The target was a carrier domain-containing protein from Actinomycetes.

Target sequence: MASAPWNETFETALRRGLPGLPAGEALPADVPLDAYGLDSLALIGVVGALETAFGVGLTGRVTVPVRTLTARLLWRAVETARRADGDDGRAGGAGTPGPSPWALA

Starting binder, a nanobody (VHH) numbered sequentially along its chain: EVQLVESGGGLVQPGGSLTLSCAASGSSFSILATAWYRQAPGKKRELVAGIDDGGRTKYMDSVKGRFTISRDNAKNSVYLQMNSLRAEDTAVYYCAALVVRSGLVSVYWGQGTLVTVSS

Backbone model:
Amino acid sequence: MASAPWNETFETALRRGLPGLPAGEALPADVPLDAYGLDSLALIGVVGALETAFGVGLTGRVTVPVRTLTARLLWRAVETARRADGDDGRAGGAGTPGPSPWALA
Amino acid sequence: EVQLVESGGGLVQPGGSLTLSCAASGSSFSILATAWYRQAPGKKRELVAGIDDGGRTKYMDSVKGRFTISRDNAKNSVYLQMNSLRAEDTAVYYCAALVVRSGLVSVYWGQGTLVTVSS
């Protein structure tokens, strides 16, 4: 746990899509995630959770070959999206609007 | 590139019905799964229903028996039939798709369509 290449926020979001990974076991960085039960519907959910948790847009950033997606590659996509916000120097997160609730006035 | 366009949202009374549509367009792509999510003000985005390329479906518990997801492969479209609508179904509804192009996987999101259930 202390030496994972990612943070706890990432791990919490990703584990929700991995029913085959027991809660007490470390998430390996380089094992294809379909070994832990990640399927196509779960992957949509994982990407959505990461976008919300980190305030980033991941469309077009998770473009690895099918069945080769690992935790390291997914974390890299998150990191790249976060750095795009910082590298551009723009106010407001690049690729991610904050929550925009349809508020009733 | 691939674009997803939602339609069918609107204002409806409790007990009413709406059909949401999600149309995918672009060139040289295939879809592995499509899902509907919703987000109400002040709440987290939540999965409502999903369908994969084998036709397996998944529903959140609170919508089972009221909502039906279906797919029309000829039109690259996915539909969410929403019946017996309740105030708690009020949200912006988003479609999302897991898309393969040239052997690579991407997730695409639509811009959302507002559903308001109110008297």
């Amino acid at each position: 746990m202390a030496s994972a290449p990612w943070n706890e926020t990432f791990e919490t979001a990703l584990r929700r899509g991995l029913p085959g990974l027991p809660a007490g076991e470390a998430l390996p960085a380089d094992v294809p995630l379909d070994a832990y039960g990640l399927d196509s519907l779960a992957l949509i959910g994982v990407v959505g959770a990461l976008e919300t948790a980190f305030g980033v847009g991941l469309t077009g950033r998770v473009t690895v070959p099918v069945r080769t997606l690992t935790a390291r590659l997914l974390w890299r996509a998150v990191e790249t999206a976060r750095r795009a916000d910082g590298d551009d120097g723009r106010a407001g997160g690049a690729g991610t609007p904050g929550p925009s609730p349809w508020a009733l006035a | 590139e691939v674009q997803l366009v939602e339609s069918g949202g609107g204002l409806v009374q409790p007990g009413g019905s709406l059909t949401l549509s999600c149309a995918a367009s672009g060139s040289s792509f295939s879809i592995l799964a499509t899902a509907w999510y919703r987000q109400a003000p002040g709440k987290k985005r939540e999965l409502v229903a999903g369908i994969d390329d084998g036709g397996r479906t998944k529903y959140m518990d609170s919508v089972k028996g009221r909502f039906t997801i279906s797919r029309d492969n000829a039109k690259n479209s996915v539909y969410l039939q929403m019946n017996s609508l309740r105030a708690e179904d009020t949200a912006v509804y988003y479609c999302a798709a897991l898309v393969v192009r040239s052997g690579l996987v991407s997730v695409y999101w639509g811009q959302g369509t507002l559903v308001t259930v109110s008297s």

All structures and binding outcomes here are computed predictions, with no experimental measurements behind them.

## Design 1: A33M + V99T

The A33M + V99T variant was predicted to bind more strongly than the starting nanobody. In CDR1, A33 had rested against target S40 and L41, and the longer methionine also reached target I44. CDR3 position 99 made no lasting contact before or after. Elsewhere, binder W109 gained a backbone hydrogen bond to target T59, while binder Y37 lost its bond to target G45. Covering more hydrophobic surface may have helped, but the replacements came together, so neither could be credited. This design became the template, the running best on which further changes were made.

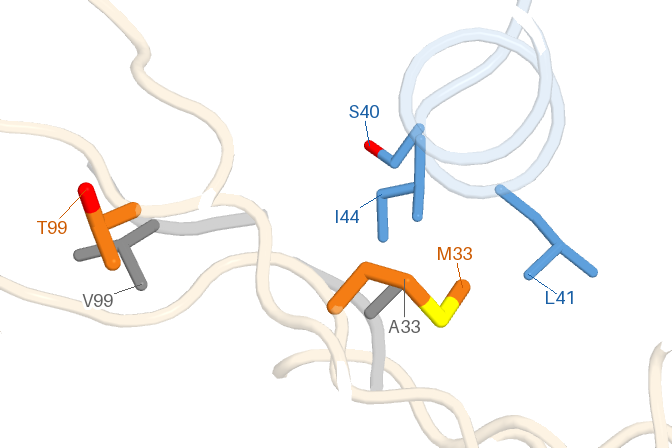
A33M + V99T with target S40, L41 and I44, showing old side chains in gray, new ones in orange and target residues in blue. These views use one predicted model apiece and draw its polar contacts as dashes; the description keeps to bonds found in a majority of the models.

## Design 2: Y108R

For binding the target, Y108R made the modelled binder inferior to the template. Tyrosine and arginine at this CDR3 position both lay against target G60. However, binder G103 lost its backbone hydrogen bond with target V66, and binder K44 sat near target R16, another positive charge. These costs may have outweighed the return of binder Y37's bond to target G45.

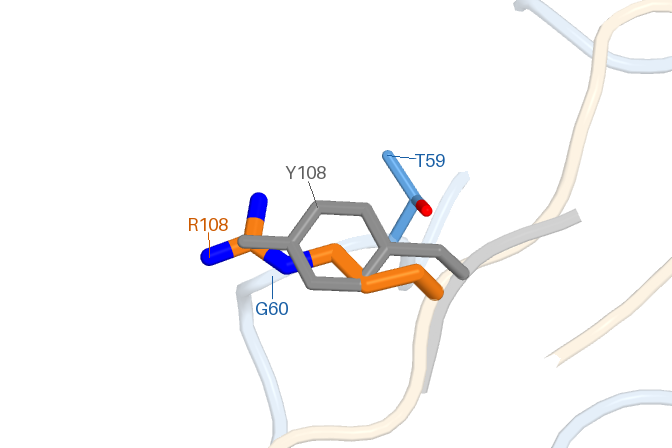
Y108R with target T59 and G60.

## Design 3: A35G + S106I

Predicted affinity for A35G + S106I went down sharply. In CDR1, A35 had only grazed target L41, while S106 in CDR3 had formed a hydrogen bond with target T63. Isoleucine cannot make that side-chain bond, and glycine may have loosened the fold, but no reliable complex emerged to support either explanation.

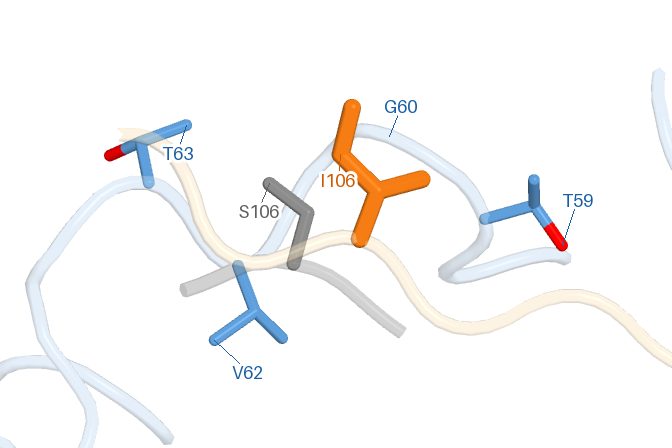
S106I with target T59, G60, V62 and T63.

## Design 4: V105P

Under V105P, the computed interface became stronger. In CDR3, V105 had touched target V64 and V66 and shared a backbone hydrogen bond with V64. Proline, which lacks a backbone NH, gave up that bond and settled against target V62 and V66. Binder S106 switched its hydrogen bond from target T63 to the G60 backbone, and binder L104 picked up target V64, although binder G103 and V107 lost backbone bonds. The rigid ring may have held the loop in a shape that suited these valines. This became the template.

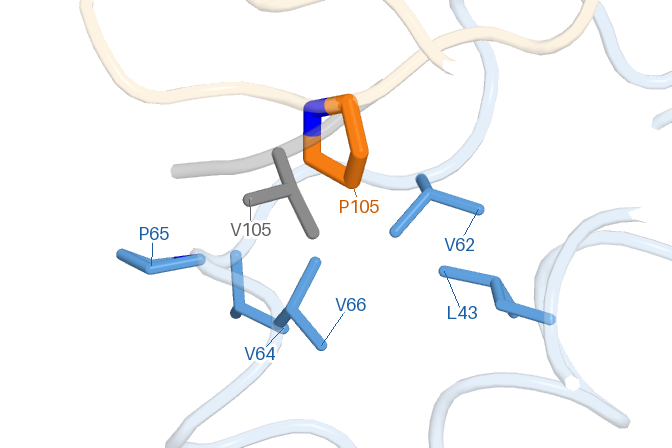
V105P with target L43, V62, V64, P65 and V66.

## Design 5: M33G

M33G left the predicted stability of the complex about unchanged. Methionine had covered target S40, L41 and I44, which glycine only brushed. Meanwhile, neighbouring binder L32 gained a backbone hydrogen bond to target S40, and binder Q39 met target W102. These gains may have offset the lost packing. The template kept M33.

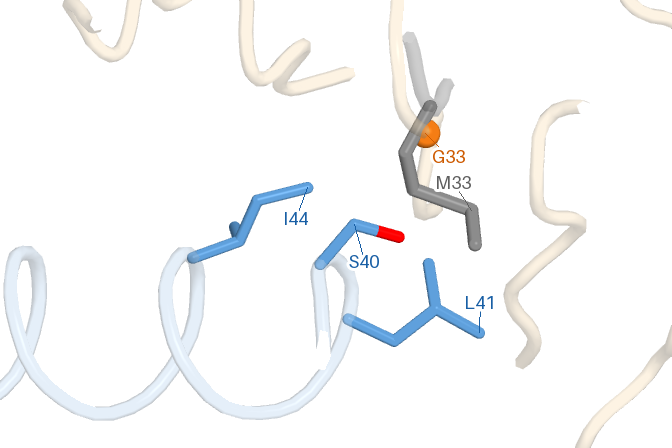
M33G with target S40, L41 and I44.

## Design 6: M33G + P105L + S106N

With M33G + P105L + S106N on the binder, expected affinity decreased relative to the template. G33 again made little contact. L105 restored the backbone hydrogen bond with target V64 and lay along V64, P65 and V66, but lost proline's contact with target V62. N106 kept the bond to the target's G60 backbone and added one to T63. The extra hydrogen bonds were evidently not enough, perhaps because the loop had lost its proline.

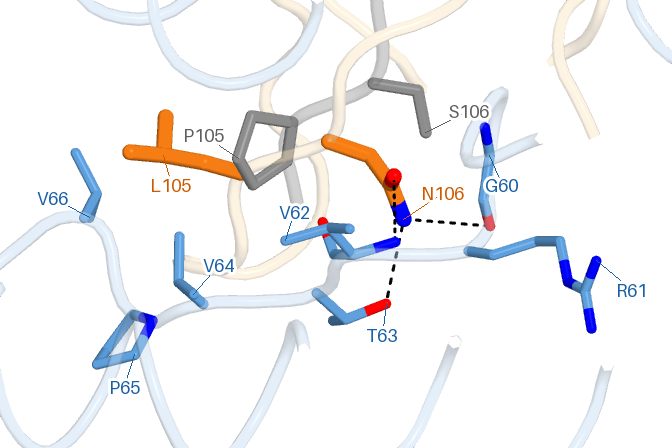
P105L + S106N with target residues G60 through V66.

## Design 7: L98A + R101Q

The L98A + R101Q variant had far weaker predicted binding than the template. In CDR3, L98 had nestled against S40, L43 and I44 on a target helix, whereas R101 had no consistent partner. The variant could not be placed on the target with confidence. The lost leucine was the likelier cause, though this pair alone could not establish that.

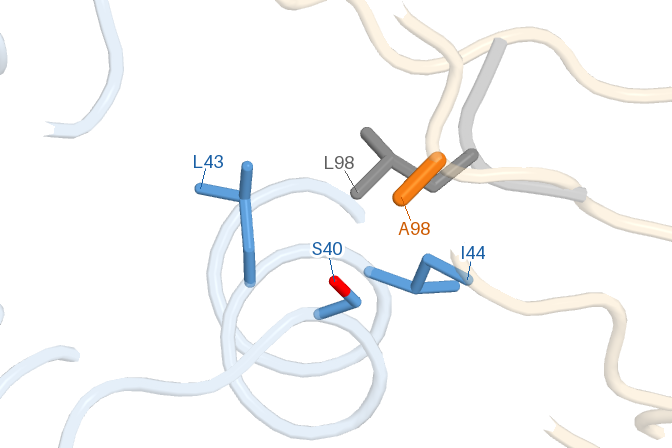
L98A with target S40, L43 and I44.

## Design 8: L98A

On its own, L98A made the binder far inferior to the template in modelled binding. Alanine still touched target S40 and I44 but no longer reached L43. Binder V107 picked up that contact without rescuing the design. Shortening L98 was therefore sufficient for a large predicted loss, probably because leucine filled a hydrophobic space that a methyl group could not.

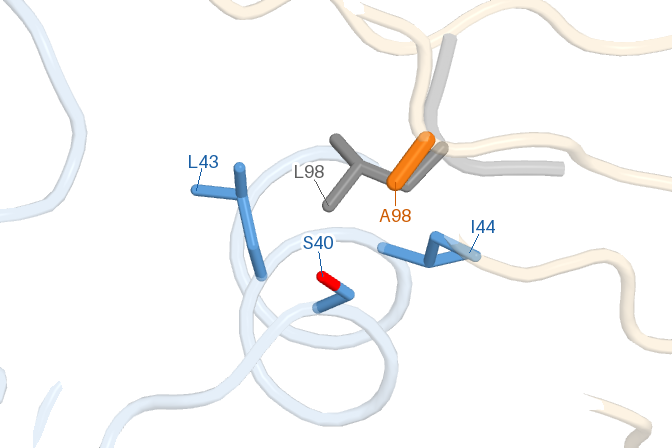
The single replacement L98A with target S40, L43 and I44.

## Design 9: P105L

Predicted affinity for P105L fell steeply. Leucine regained the backbone hydrogen bond with target V64 and lost the contact with V62. The loop partly returned to its earlier arrangement: binder G103 bonded to target V66, and binder S106 left target G60 for T63. Proline's shape seemed to matter more than the recovered bonds. The drop was larger than in design 6, suggesting that M33G + S106N had cushioned it there.

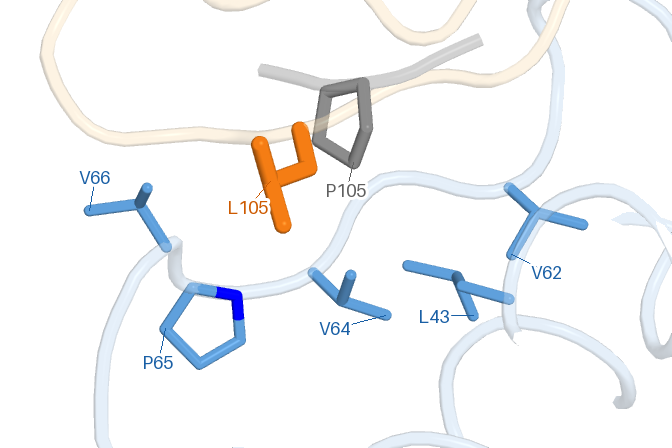
P105L with target L43, V62, V64, P65 and V66.

## Design 10: S106L

Under S106L, the modelled interface became weaker. Serine had formed a hydrogen bond with the backbone of target G60, while leucine leaned on target T59 instead. A polar side chain seemed better suited to this stretch of target loop, where a purely hydrophobic one had nothing to offer the backbone as a bonding partner.

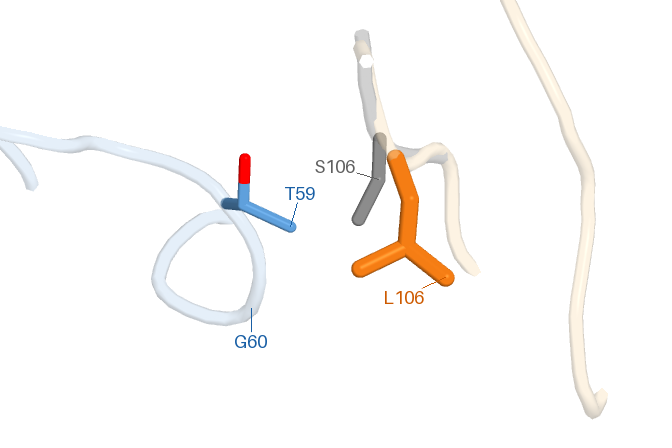
S106L with target T59 and G60.

## Design 11: L98V

L98V was predicted to destabilize the complex severely. No dependable binding arrangement was found to compare with leucine's hold on target S40, L43 and I44. Valine is hydrophobic too, but it is shorter and branches closer to the backbone. Together with L98A, this suggested that the position needed leucine's reach and shape as well as its nonpolar character.

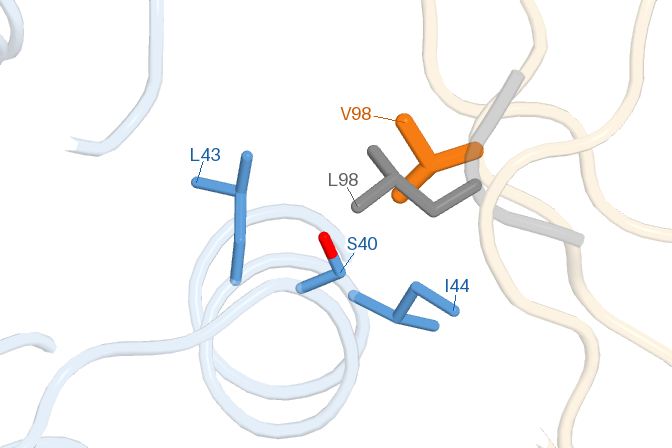
L98V with target S40, L43 and I44.

## Design 12: G103V + L104W

With G103V + L104W in CDR3, computed affinity decreased greatly relative to the template. G103 had skimmed target P65, and L104 had sat against target T63 and V64. The variant's placement was too uncertain to reveal new contacts. Tryptophan may have been too bulky, or valine may have restricted the loop, and the two effects could not be separated.

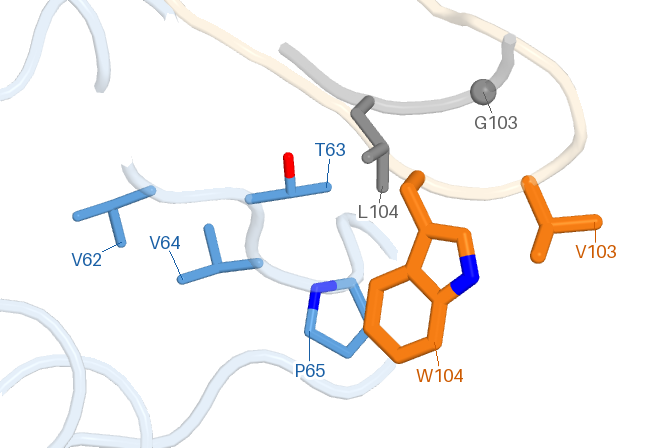
G103V + L104W with target V62, T63, V64 and P65.

## Design 13: G103L

The G103L variant's predicted binding was on par with the template's. Glycine had made glancing contact with target P65, and leucine did little more against P65 and V66. Position 103 apparently had room for a larger side chain, but this one found little to grip. The template stayed as it was.

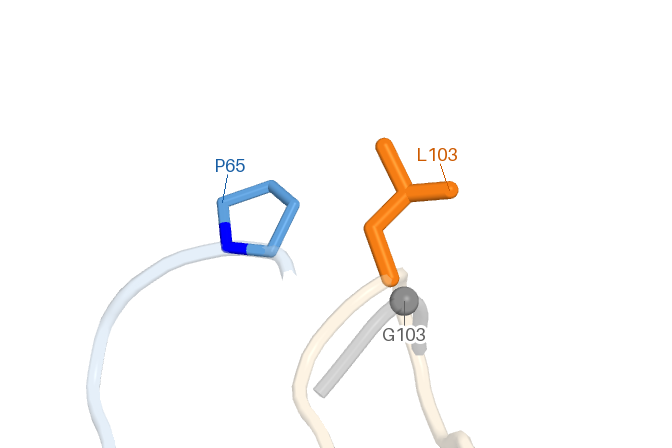
G103L with target P65.

## Design 14: M33A

In terms of expected binding, M33A left the binder level with the template. Restoring the original alanine kept the contacts with target S40 and L41 and gave up I44. In the binder's framework, Y37 regained its hydrogen bond to target G45, while L47 and K58 lost touch with target L41. Methionine thus looked dispensable in this background, despite its presence in design 1. M33A was not carried forward.

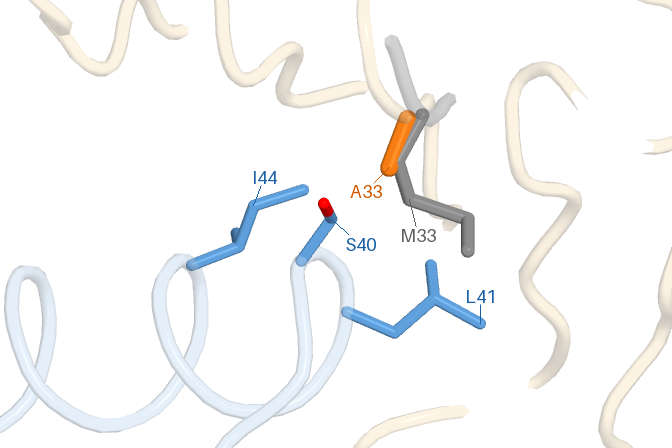
M33A with target S40, L41 and I44.

## Design 15: A96F + A97Y + G103Q

Predicted affinity for A96F + A97Y + G103Q dropped a long way. Both alanines, at the base of CDR3, had lightly touched target I44, as G103 had touched target P65. No trustworthy complex was obtained. Two aromatic rings may have crowded the interface or disturbed the nanobody's own packing, although a contribution from glutamine could not be excluded.

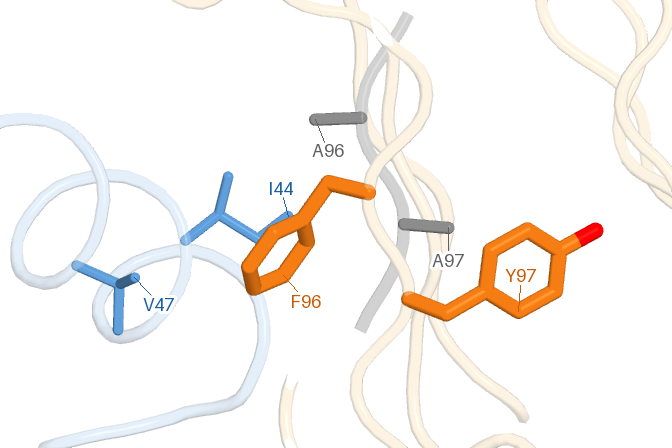
A96F + A97Y with target I44 and V47.

## Design 16: M33G + G103E + S106N

Under M33G + G103E + S106N, the predicted interface became stronger. G33 gave up close packing on target S40, L41 and I44, and binder L32 again formed a backbone hydrogen bond to S40. E103 rested against target P65, which glycine had only grazed, with no sign of a salt bridge. N106 kept serine's bond to the target's G60 backbone and added contact with T59. Binder R45 also engaged target G48 and T52, while binder W109 lost contact with target I44 and G48.

Since M33G alone had been neutral, the gain plausibly involved the CDR3 replacements, though neither was tried singly. All three were carried forward.

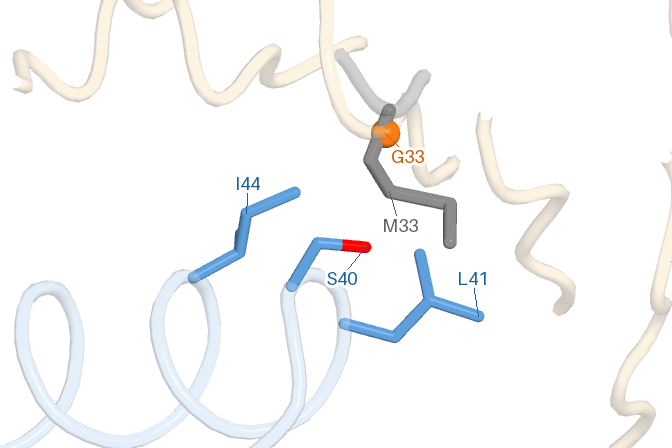
M33G with target S40, L41 and I44.

## What this target wants

Design 16 was the best overall, with far better predicted binding than the starting nanobody and a confidently modelled interface. Its net changes were A33G + V99T + G103E + V105P + S106N.

Final sequence: EVQLVESGGGLVQPGGSLTLSCAASGSSFSILGTAWYRQAPGKKRELVAGIDDGGRTKYMDSVKGRFTISRDNAKNSVYLQMNSLRAEDTAVYYCAALTVRSELPNVYWGQGTLVTVSS

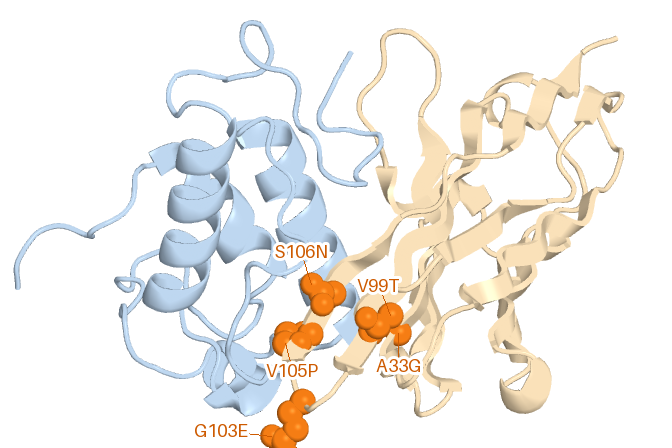
The whole final complex, with the target in pale blue, the binder in pale orange and side chains that differ from the start as orange spheres.

The predictions favored a CDR3 that gripped both a target helix and the nearby loop. On the helix, that meant leucine at binder position 98 against target S40, L43 and I44, accompanied by binder V107 and Y37 on I44. Along the loop, it meant proline at 105 against target V62 and V66, binder L104 on target T63 and V64, and a small polar residue at 106, serine or asparagine, bonding to the target's G60 backbone.

Around this core, binder K58 formed a salt bridge with target D39, and framework residues Q39, R45, Y94 and W109 gathered around target W102, though none of these was varied. Binder position 33 accepted methionine, alanine or glycine, and 103 accepted glycine, leucine or, in combination, glutamate.

The predictions argued against shortening L98, exchanging P105 for leucine, making 106 hydrophobic or placing arginine at 108. They also disfavored the combinations that put large aromatics at 96, 97 or 104. Overall, they favored side-chain fit over simply adding hydrogen bonds.